The starting design was an antibody variable fragment directed at a HalOD1 output domain-containing protein from Natrinema.

Target: MTKNENGRIHRFDSIADETPTEAVIRSHASLRDKQPIDLSPLADAIPCNALNALVNTGDEVTVTFTYEGTQTTVHGDGEIVIHEPA

Starting design: VH: QVQLQQSGAEVKKPGESLKISCKGSGYDFTISFIGWVRQMPGKGLEWMGIILPGADDIRYSPSFQGQVTISADKSISTAYMQWSSLKASDTAMYYCARTSHYIGIIVRSNSDDPEEIWGQGTMVTVSS VL: DIQMTQSPSTLSASVGDRVTITCRASQSISSGLAWYQQKPGKAPKLLIYQASTLQSGVPSRFSGSESGTEFTLTISSLQPDDFATYYCQQQFSEPLTFGQGTKLEIK

Modelled complex:
């Protein structure tokens, strides 16, 4: 996993057998040095089944939403991009 | 070209059932939201609900929960609205609309697609 | 439910006028607001989403702004094609409520 440390854009890759939902939670937990249980419920930002279904449609699909005060983009190829506000 | 084609006008009596359709073409039906809007004669717009066909995720306005059924058939790129027993107060124009975003969620696969496209509407008249 | 109070109900104006239509939300909706145009017998047409972003193909004379819970649609120089009914809709939380509409009429 490669993390951009310039403080504005953070990139993560999904890992084997991980759902898009699990990848988002893991990426945010890692970014904030927290456990998943300490994050706000992802389901309040996006229905998890919808996220998983949309991202799994194809490599060129992206899904963007707000979570933990950031703009989070999930790519069909498995990349997670987290944009922290200024 | 993204298009939504709705089924034709309906004249019904109270108590009859009805299923109207909204067929999408020119885009991937599974990665877009289909919303439904009612407009009673001479009145404003009312949001009825929405479906994400790819996830079979259906949400209703509380005003319409239990009054209508929203569904989709992905194999023919068609969304539906259905009444089991029509009332005279169901007389209205019913629109479907395709959108790539919903409550701050944005889904993209082609940057040239319009953000939102509406069907032409289905007029439903229910009278004794 | 979030109430959307739209004003005025009817607005009379002439070609070339600058017009504004206001929509007020009963609570914070961030920038989650859309503006629609509807002509008689036609489906609504999206003009603006996210309070200020123009939909593709919409003329630049249309603009949207926000201040707190108050949202404004502005037409900088009214054209004959702009006489229609305008609706705001909050897109922040379910149910996605519309304003009551503003009918823009030729003076």
């Amino acid at each position: 996993m490669t993390k951009n440390e310039n403080g504005r854009i953070h990139r993560f890759d999904s890992i084997a057998d991980e759902t898009p939902t699990e990848a988002v939670i893991r990426s945010h937990a890692s970014l904030r040095d927290k456990q998943p249980i300490d994050l706000s419920p992802l389901a309040d930002a996006i229905p998890c089944n919808a996220l998983n279904a949309l991202v799994n449609t194809g490599d060129e699909v992206t899904v963007t939403f707000t979570y933990e005060g950031t703009q989070t983009t999930v790519h069909g190829d498995g990349e997670i991009v987290i944009h922290e506000p200024a | 070209q993204v298009q939504l084609q709705q089924s034709g006008a309906e004249v019904k009596k109270p108590g009859e059932s009805l299923k109207i359709s909204c067929k999408g073409s020119g885009y991937d039906f599974t990665i877009s939201f289909i919303g439904w809007v009612r407009q009673m004669p001479g009145k404003g717009l009312e949001w009825m609900g929405i479906i994400l066909p790819g996830a079979d995720d259906i949400r209703y306005s509380p005003s319409f929960q239990g009054q209508v059924t929203i569904s989709a058939d992905k194999s023919i790129s068609t969304a539906y609205m259905q009444w089991s027993s029509l009332k005279a107060s169901d007389t209205a124009m019913y629109y479907c609309a395709r959108t790539s975003h919903y409550i701050g969620i944005i889904v993209r696969s082609n940057s040239d697609d319009p953000e939102e496209i509406w069907g032409q509407g289905t007029m439903v008249t229910v009278s004794s | 439910d979030i109430q959307m109070t739209q004003s005025p109900s009817t607005l009379s104006a002439s070609v070339g006028d600058r017009v504004t239509i206001t929509c007020r939300a009963s609570q914070s909706i961030s920038s989650g607001l859309a503006w629609y145009q509807q002509k008689p017998g036609k489906a609504p047409k999206l003009l603006i989403y996210q309070a200020s972003t123009l939909q593709s193909g919409v003329p630049s004379r249309f603009s949207g702004s926000e201040s707190g819970t108050e949202f404004t649609l502005t037409i900088s120089s009214l054209q004959p094609d702009d006489f229609a009914t305008y609706y705001c809709q909050q897109q922040f939380s379910e149910p996605l409520t519309f304003g009551q509409g503003t009918k823009l009429e030729i003076k």

The heavy chain formed the interface (numbering is sequential along each chain). Its I31, L52 and A55 covered a target helix spanning A50, L54 and T57. Its CDR-H3 loop paired backbones with target strand residues T62 and T64, and laid I105 and V107 against target I46, L54 and V63. All structures and binding changes here were computed, not measured.

## Trial 1

Heavy-chain I31V+I106T+S109V altered contacts with target L54 and T57 (I31), T64 (I106) and, marginally, E60 and V61 (S109). Computed binding held level, and the starting design remained the incumbent. V31 lost target L54 while V109 gained V61, possibly an even trade. T106 kept the backbone bond.

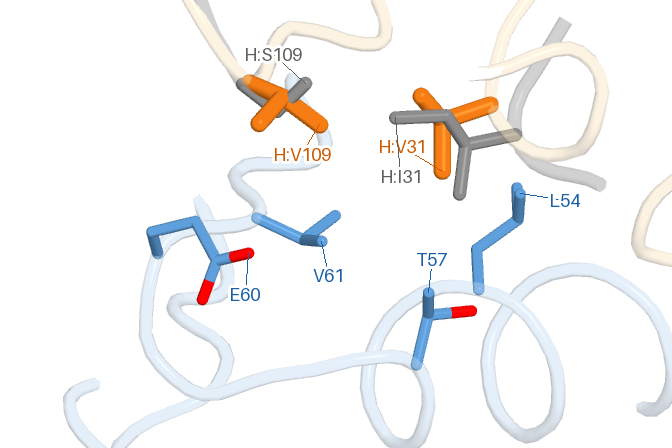
Heavy-chain I31V+S109V near target L54, T57, E60 and V61, with old side chains gray, new ones orange and target residues blue. Throughout, dashed lines are the polar contacts of just the one model drawn; the description keeps to bonds found in a majority of the models.

## Trial 2

In heavy-chain I103L+I106T+N110K, only I106 had a steady contact, its backbone bond to target T64. The predicted gain made this the incumbent. That bond persisted, L103 reached target P47, and K110 formed a salt bridge with target E60. Either addition could have helped.

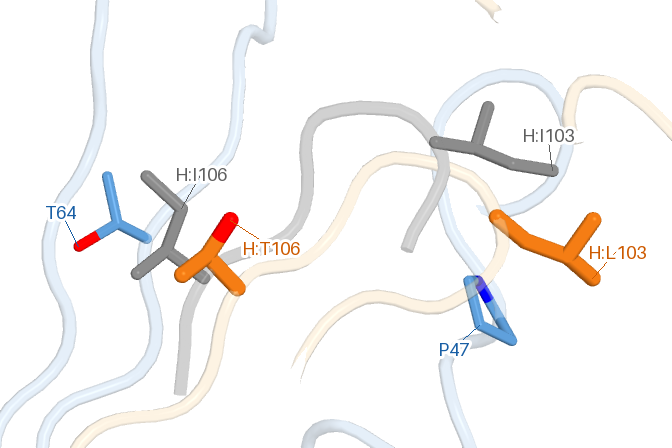
Heavy-chain I106T+I103L with target P47 and T64.

## Trial 3

Heavy-chain Y102L+V107A shrank residues resting on target P47 and L54, respectively. Computed binding went down sharply, and both swaps were dropped. A107 still touched L54, but L102 lost P47 and heavy-chain I31 lost target V61. Thinner hydrophobic coverage was the likely cost.

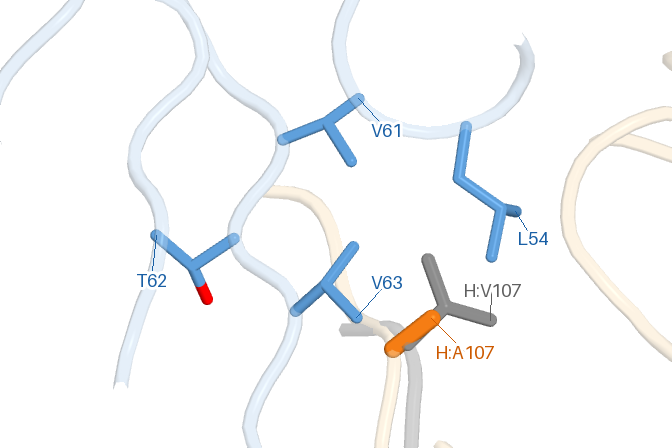
Heavy-chain V107A with target L54, V61, T62 and V63.

## Trial 4

Heavy-chain D57F+light-chain G32D replaced an aspartate grazing target N49 and a glycine without steady contact. The pair was predicted to improve binding and was carried forward. F57 lay against target P47 and A50, while D32 stayed off the target. An aromatic ring plausibly suited this nonpolar patch better than a carboxylate.

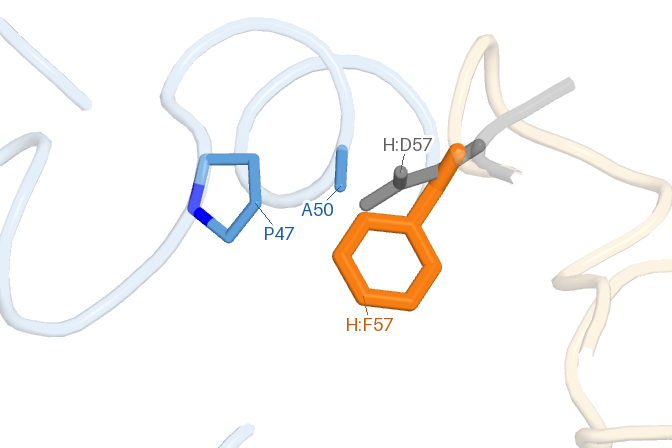
Heavy-chain D57F with target P47 and A50, the old binder laid onto the new pose.

## Trial 5

Heavy-chain F57Y+I105E changed the residues covering target P47 and A50 (F57) and I46 (I105). A large predicted loss left the incumbent standing. The binder could no longer be placed reliably. Burying glutamate against isoleucine would be costly, although the tyrosine may have contributed.

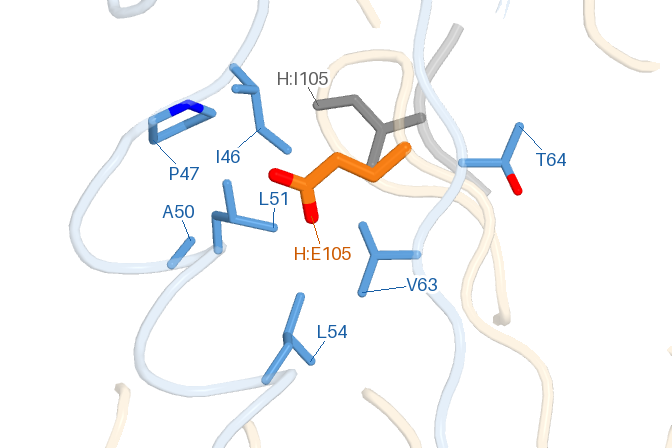
Heavy-chain I105E amid target I46, P47, A50, L54 and V63.

## Trial 6

Heavy-chain T106I+K110N restored the original residues at the backbone bond to target T64 and the salt bridge to E60. Predicted binding was essentially unchanged, so the incumbent stayed. The backbone bond survived and the bridge vanished. The bridge thus seemed dispensable, pointing indirectly to heavy-chain L103 in trial 2.

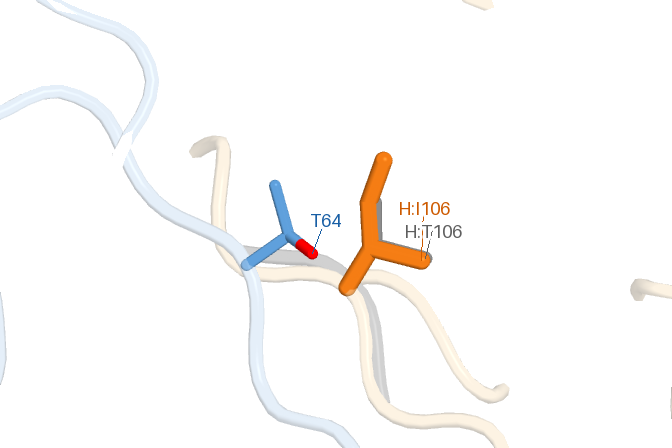
Heavy-chain T106I beside target T64.

## Trial 7

Heavy-chain I31V+G54V+R108I involved contacts with target L54, T57 and V61 (I31), a faint one with A53 (G54), and the backbone bond to T62 (R108). The set was computed to be favorable and became the incumbent. V31 and I108 preserved their contacts, V54 settled against target A53 and L54, and heavy-chain K110 gained a backbone bond to target E60. Better helix coverage and longer strand pairing were both plausible causes.

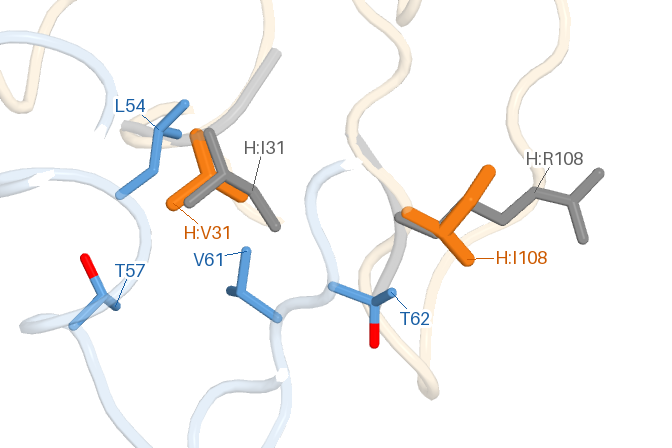
Heavy-chain I31V+R108I with target L54, T57, V61 and T62.

## Trial 8

Before heavy-chain F57Y+G104L+I108F, F57 touched target P47, G104 skimmed T64, F65 and T66, and I108 bonded to the T62 backbone. Computed binding went down, and the set was discarded. Y57 and F108 kept their contacts, L104 met target T66, and heavy-chain S111 gained a hydrogen bond to target E60. These contacts did not explain the loss.

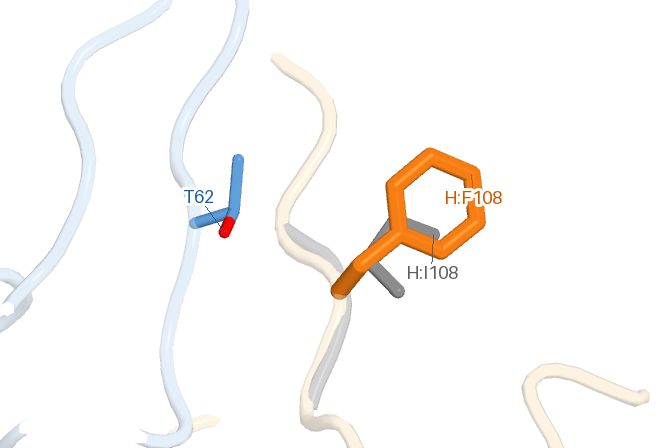
Heavy-chain I108F beside target T62.

## Trial 9

Heavy-chain D28T+S109V replaced a residue with no steady contact and one brushing target E60. Computed binding went up, giving a new incumbent. T28 remained off the target, and V109 only grazed E60 and V61. Heavy-chain S111 gained hydrogen bonds to target E60, while heavy-chain V31 lost target V61. The benefit may have been indirect, through loop shape or less negative charge facing an acidic target.

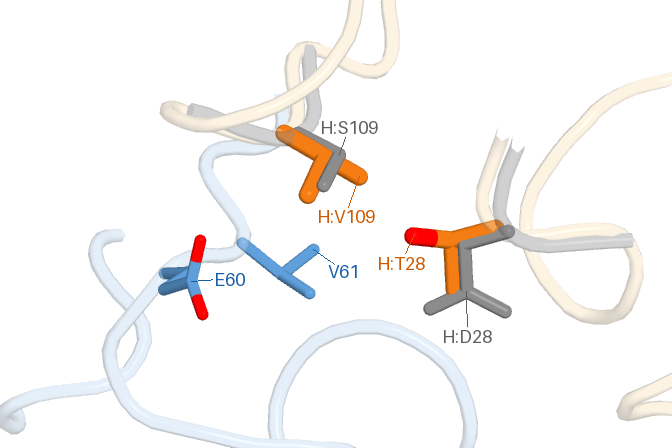
Heavy-chain S109V+D28T with target E60 and V61.

## Trial 10

Heavy-chain S111G+light-chain D32S altered the serine hydrogen-bonded to target E60 and an aspartate without steady contact. The prediction hardly moved, and neither swap was kept. G111 lost those bonds and S32 stayed clear, but heavy-chain V109 now leaned on target E60, perhaps compensating.

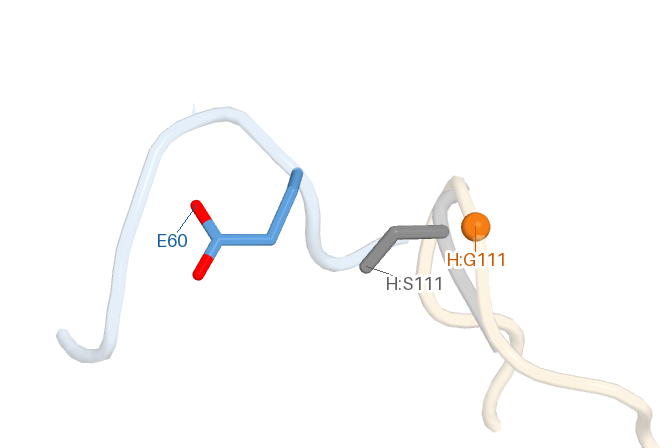
Heavy-chain S111G near target E60.

## Trial 11

Heavy-chain L52I+S111G addressed contacts with target L54 and E60, respectively. The pair was computed to be neutral, leaving the incumbent in place. I52 retained L54, as might be expected of a similar hydrophobe. G111 again lost its bonds, possibly offset by heavy-chain V107 and V109 gaining target V63 and E60.

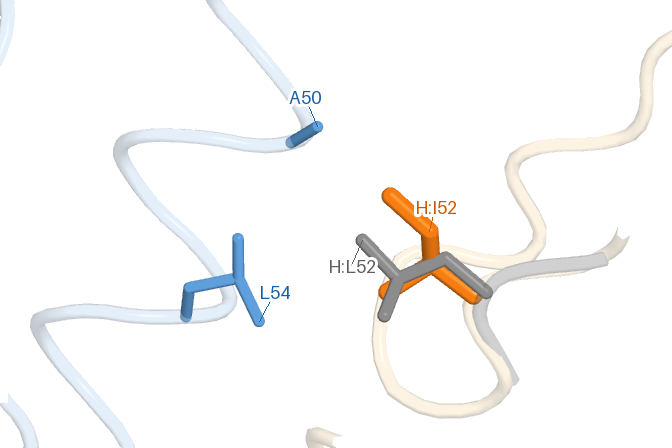
Heavy-chain L52I with target A50 and L54.

## Trial 12

In heavy-chain L52K+G104S+T106L, the old residues covered target L54, skimmed T64 through T66, and paired with the T64 backbone, respectively. The combination was predicted to impair binding severely and was rejected. No dependable binding geometry emerged. A charged lysine against target L54 was the likeliest problem, though it was not isolated.

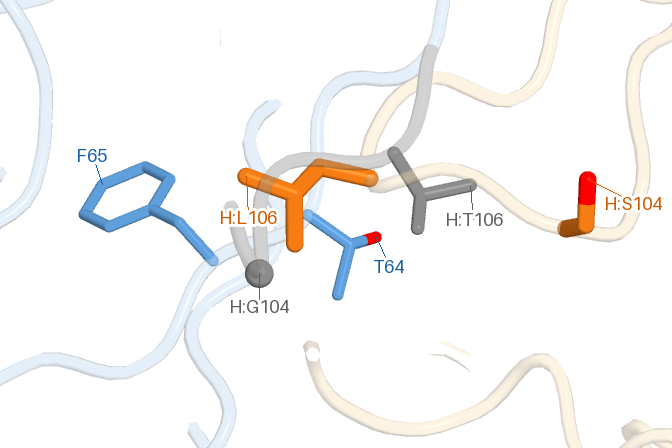
Heavy-chain T106L+G104S with target T64 and F65.

## Trial 13

Heavy-chain G104W+I108T replaced the glycine near target T64 through T66 and the isoleucine backbone-paired with T62. Computed binding stayed about the same, and the incumbent held. W104 contacted target A45 and T66 and hydrogen-bonded to the A45 backbone, while T108 maintained the pairing. Position 104 apparently had room for bulk, without evident reward.

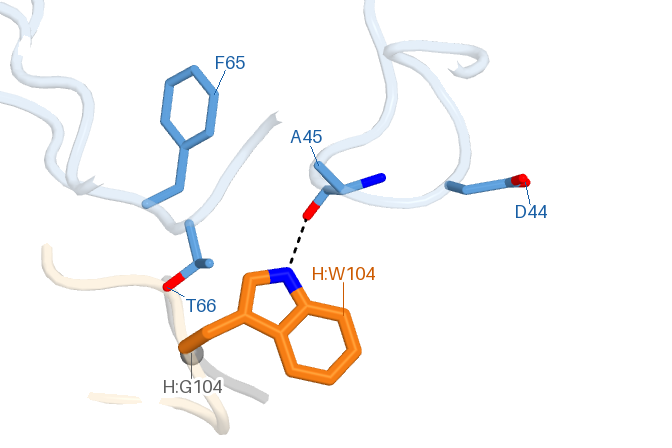
Heavy-chain G104W with target D44, A45, F65 and T66.

## Trial 14

Heavy-chain L52K+T106E put charges at the contact with target L54 and the backbone bond to T64. The pair was computed to be strongly unfavorable and was not retained. The complex could not be modelled with confidence. This echo of trial 12 strengthened the case against K52 without clearing E106.

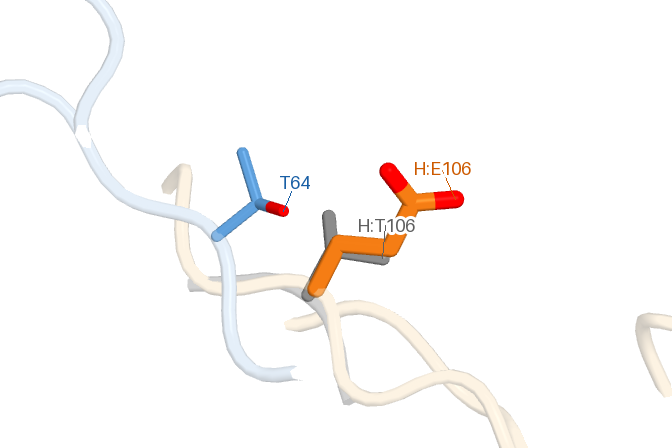
Heavy-chain T106E beside target T64.

## Trial 15

Heavy-chain L52Y+G104N+I105F enlarged residues touching target L54, the T64 to T66 stretch (lightly) and I46, respectively. The predicted loss was large, and the incumbent stayed. Yet contacts grew: Y52 added target A50, N104 bonded to the T66 backbone, F105 added P47 and F65, and heavy-chain V107 reached target V63. The contacts did not account for the decline, though the rings may have strained the fit.

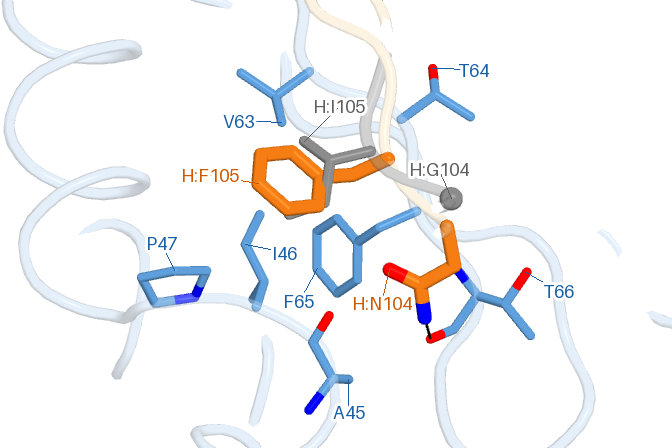
Heavy-chain I105F+G104N with target A45, I46, P47, F65 and T66.

## What the predictions favor

The best design came from trial 9 and combined the swaps of trials 2, 4, 7 and 9. Its interface was confidently modelled, and its predicted binding far exceeded that of the start.

Final design: VH: QVQLQQSGAEVKKPGESLKISCKGSGYTFTVSFIGWVRQMPGKGLEWMGIILPVADFIRYSPSFQGQVTISADKSISTAYMQWSSLKASDTAMYYCARTSHYLGITVIVKSDDPEEIWGQGTMVTVSS VL: DIQMTQSPSTLSASVGDRVTITCRASQSISSDLAWYQQKPGKAPKLLIYQASTLQSGVPSRFSGSESGTEFTLTISSLQPDDFATYYCQQQFSEPLTFGQGTKLEIK

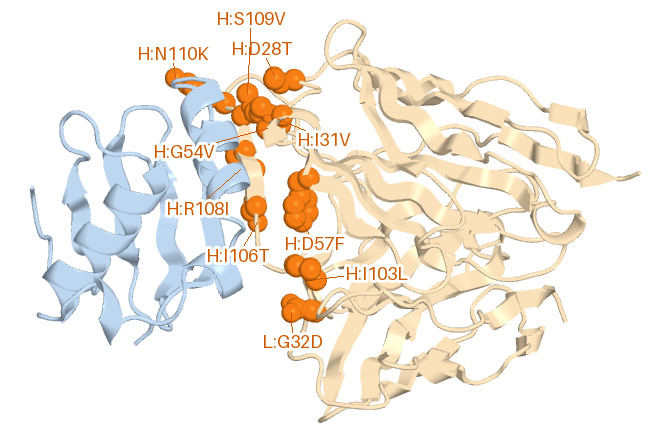
The final complex, target pale blue and binder pale orange, with side chains that differ from the start as orange spheres.

The predictions favored hydrophobic cover of the target helix from A50 to T57, supplied by heavy-chain V31, L52 (or isoleucine), V54 and A55, with V107 also meeting target L54. The adjoining target I46 and P47 suited heavy-chain I105 and F57.

Along the target strand, heavy-chain 106 and 108 supplied backbone bonds to T64 and T62, and each accepted isoleucine or threonine, both strand-friendly, beta-branched residues. Polar side-chain contacts to target E60 appeared optional.

The swaps to avoid, each seen only in combination, were charges or aromatic rings at heavy-chain 52 and 105, tyrosine at 57, and smaller residues at 102 and 107. Overall, the predictions favored snug nonpolar side chains beside intact backbone pairing.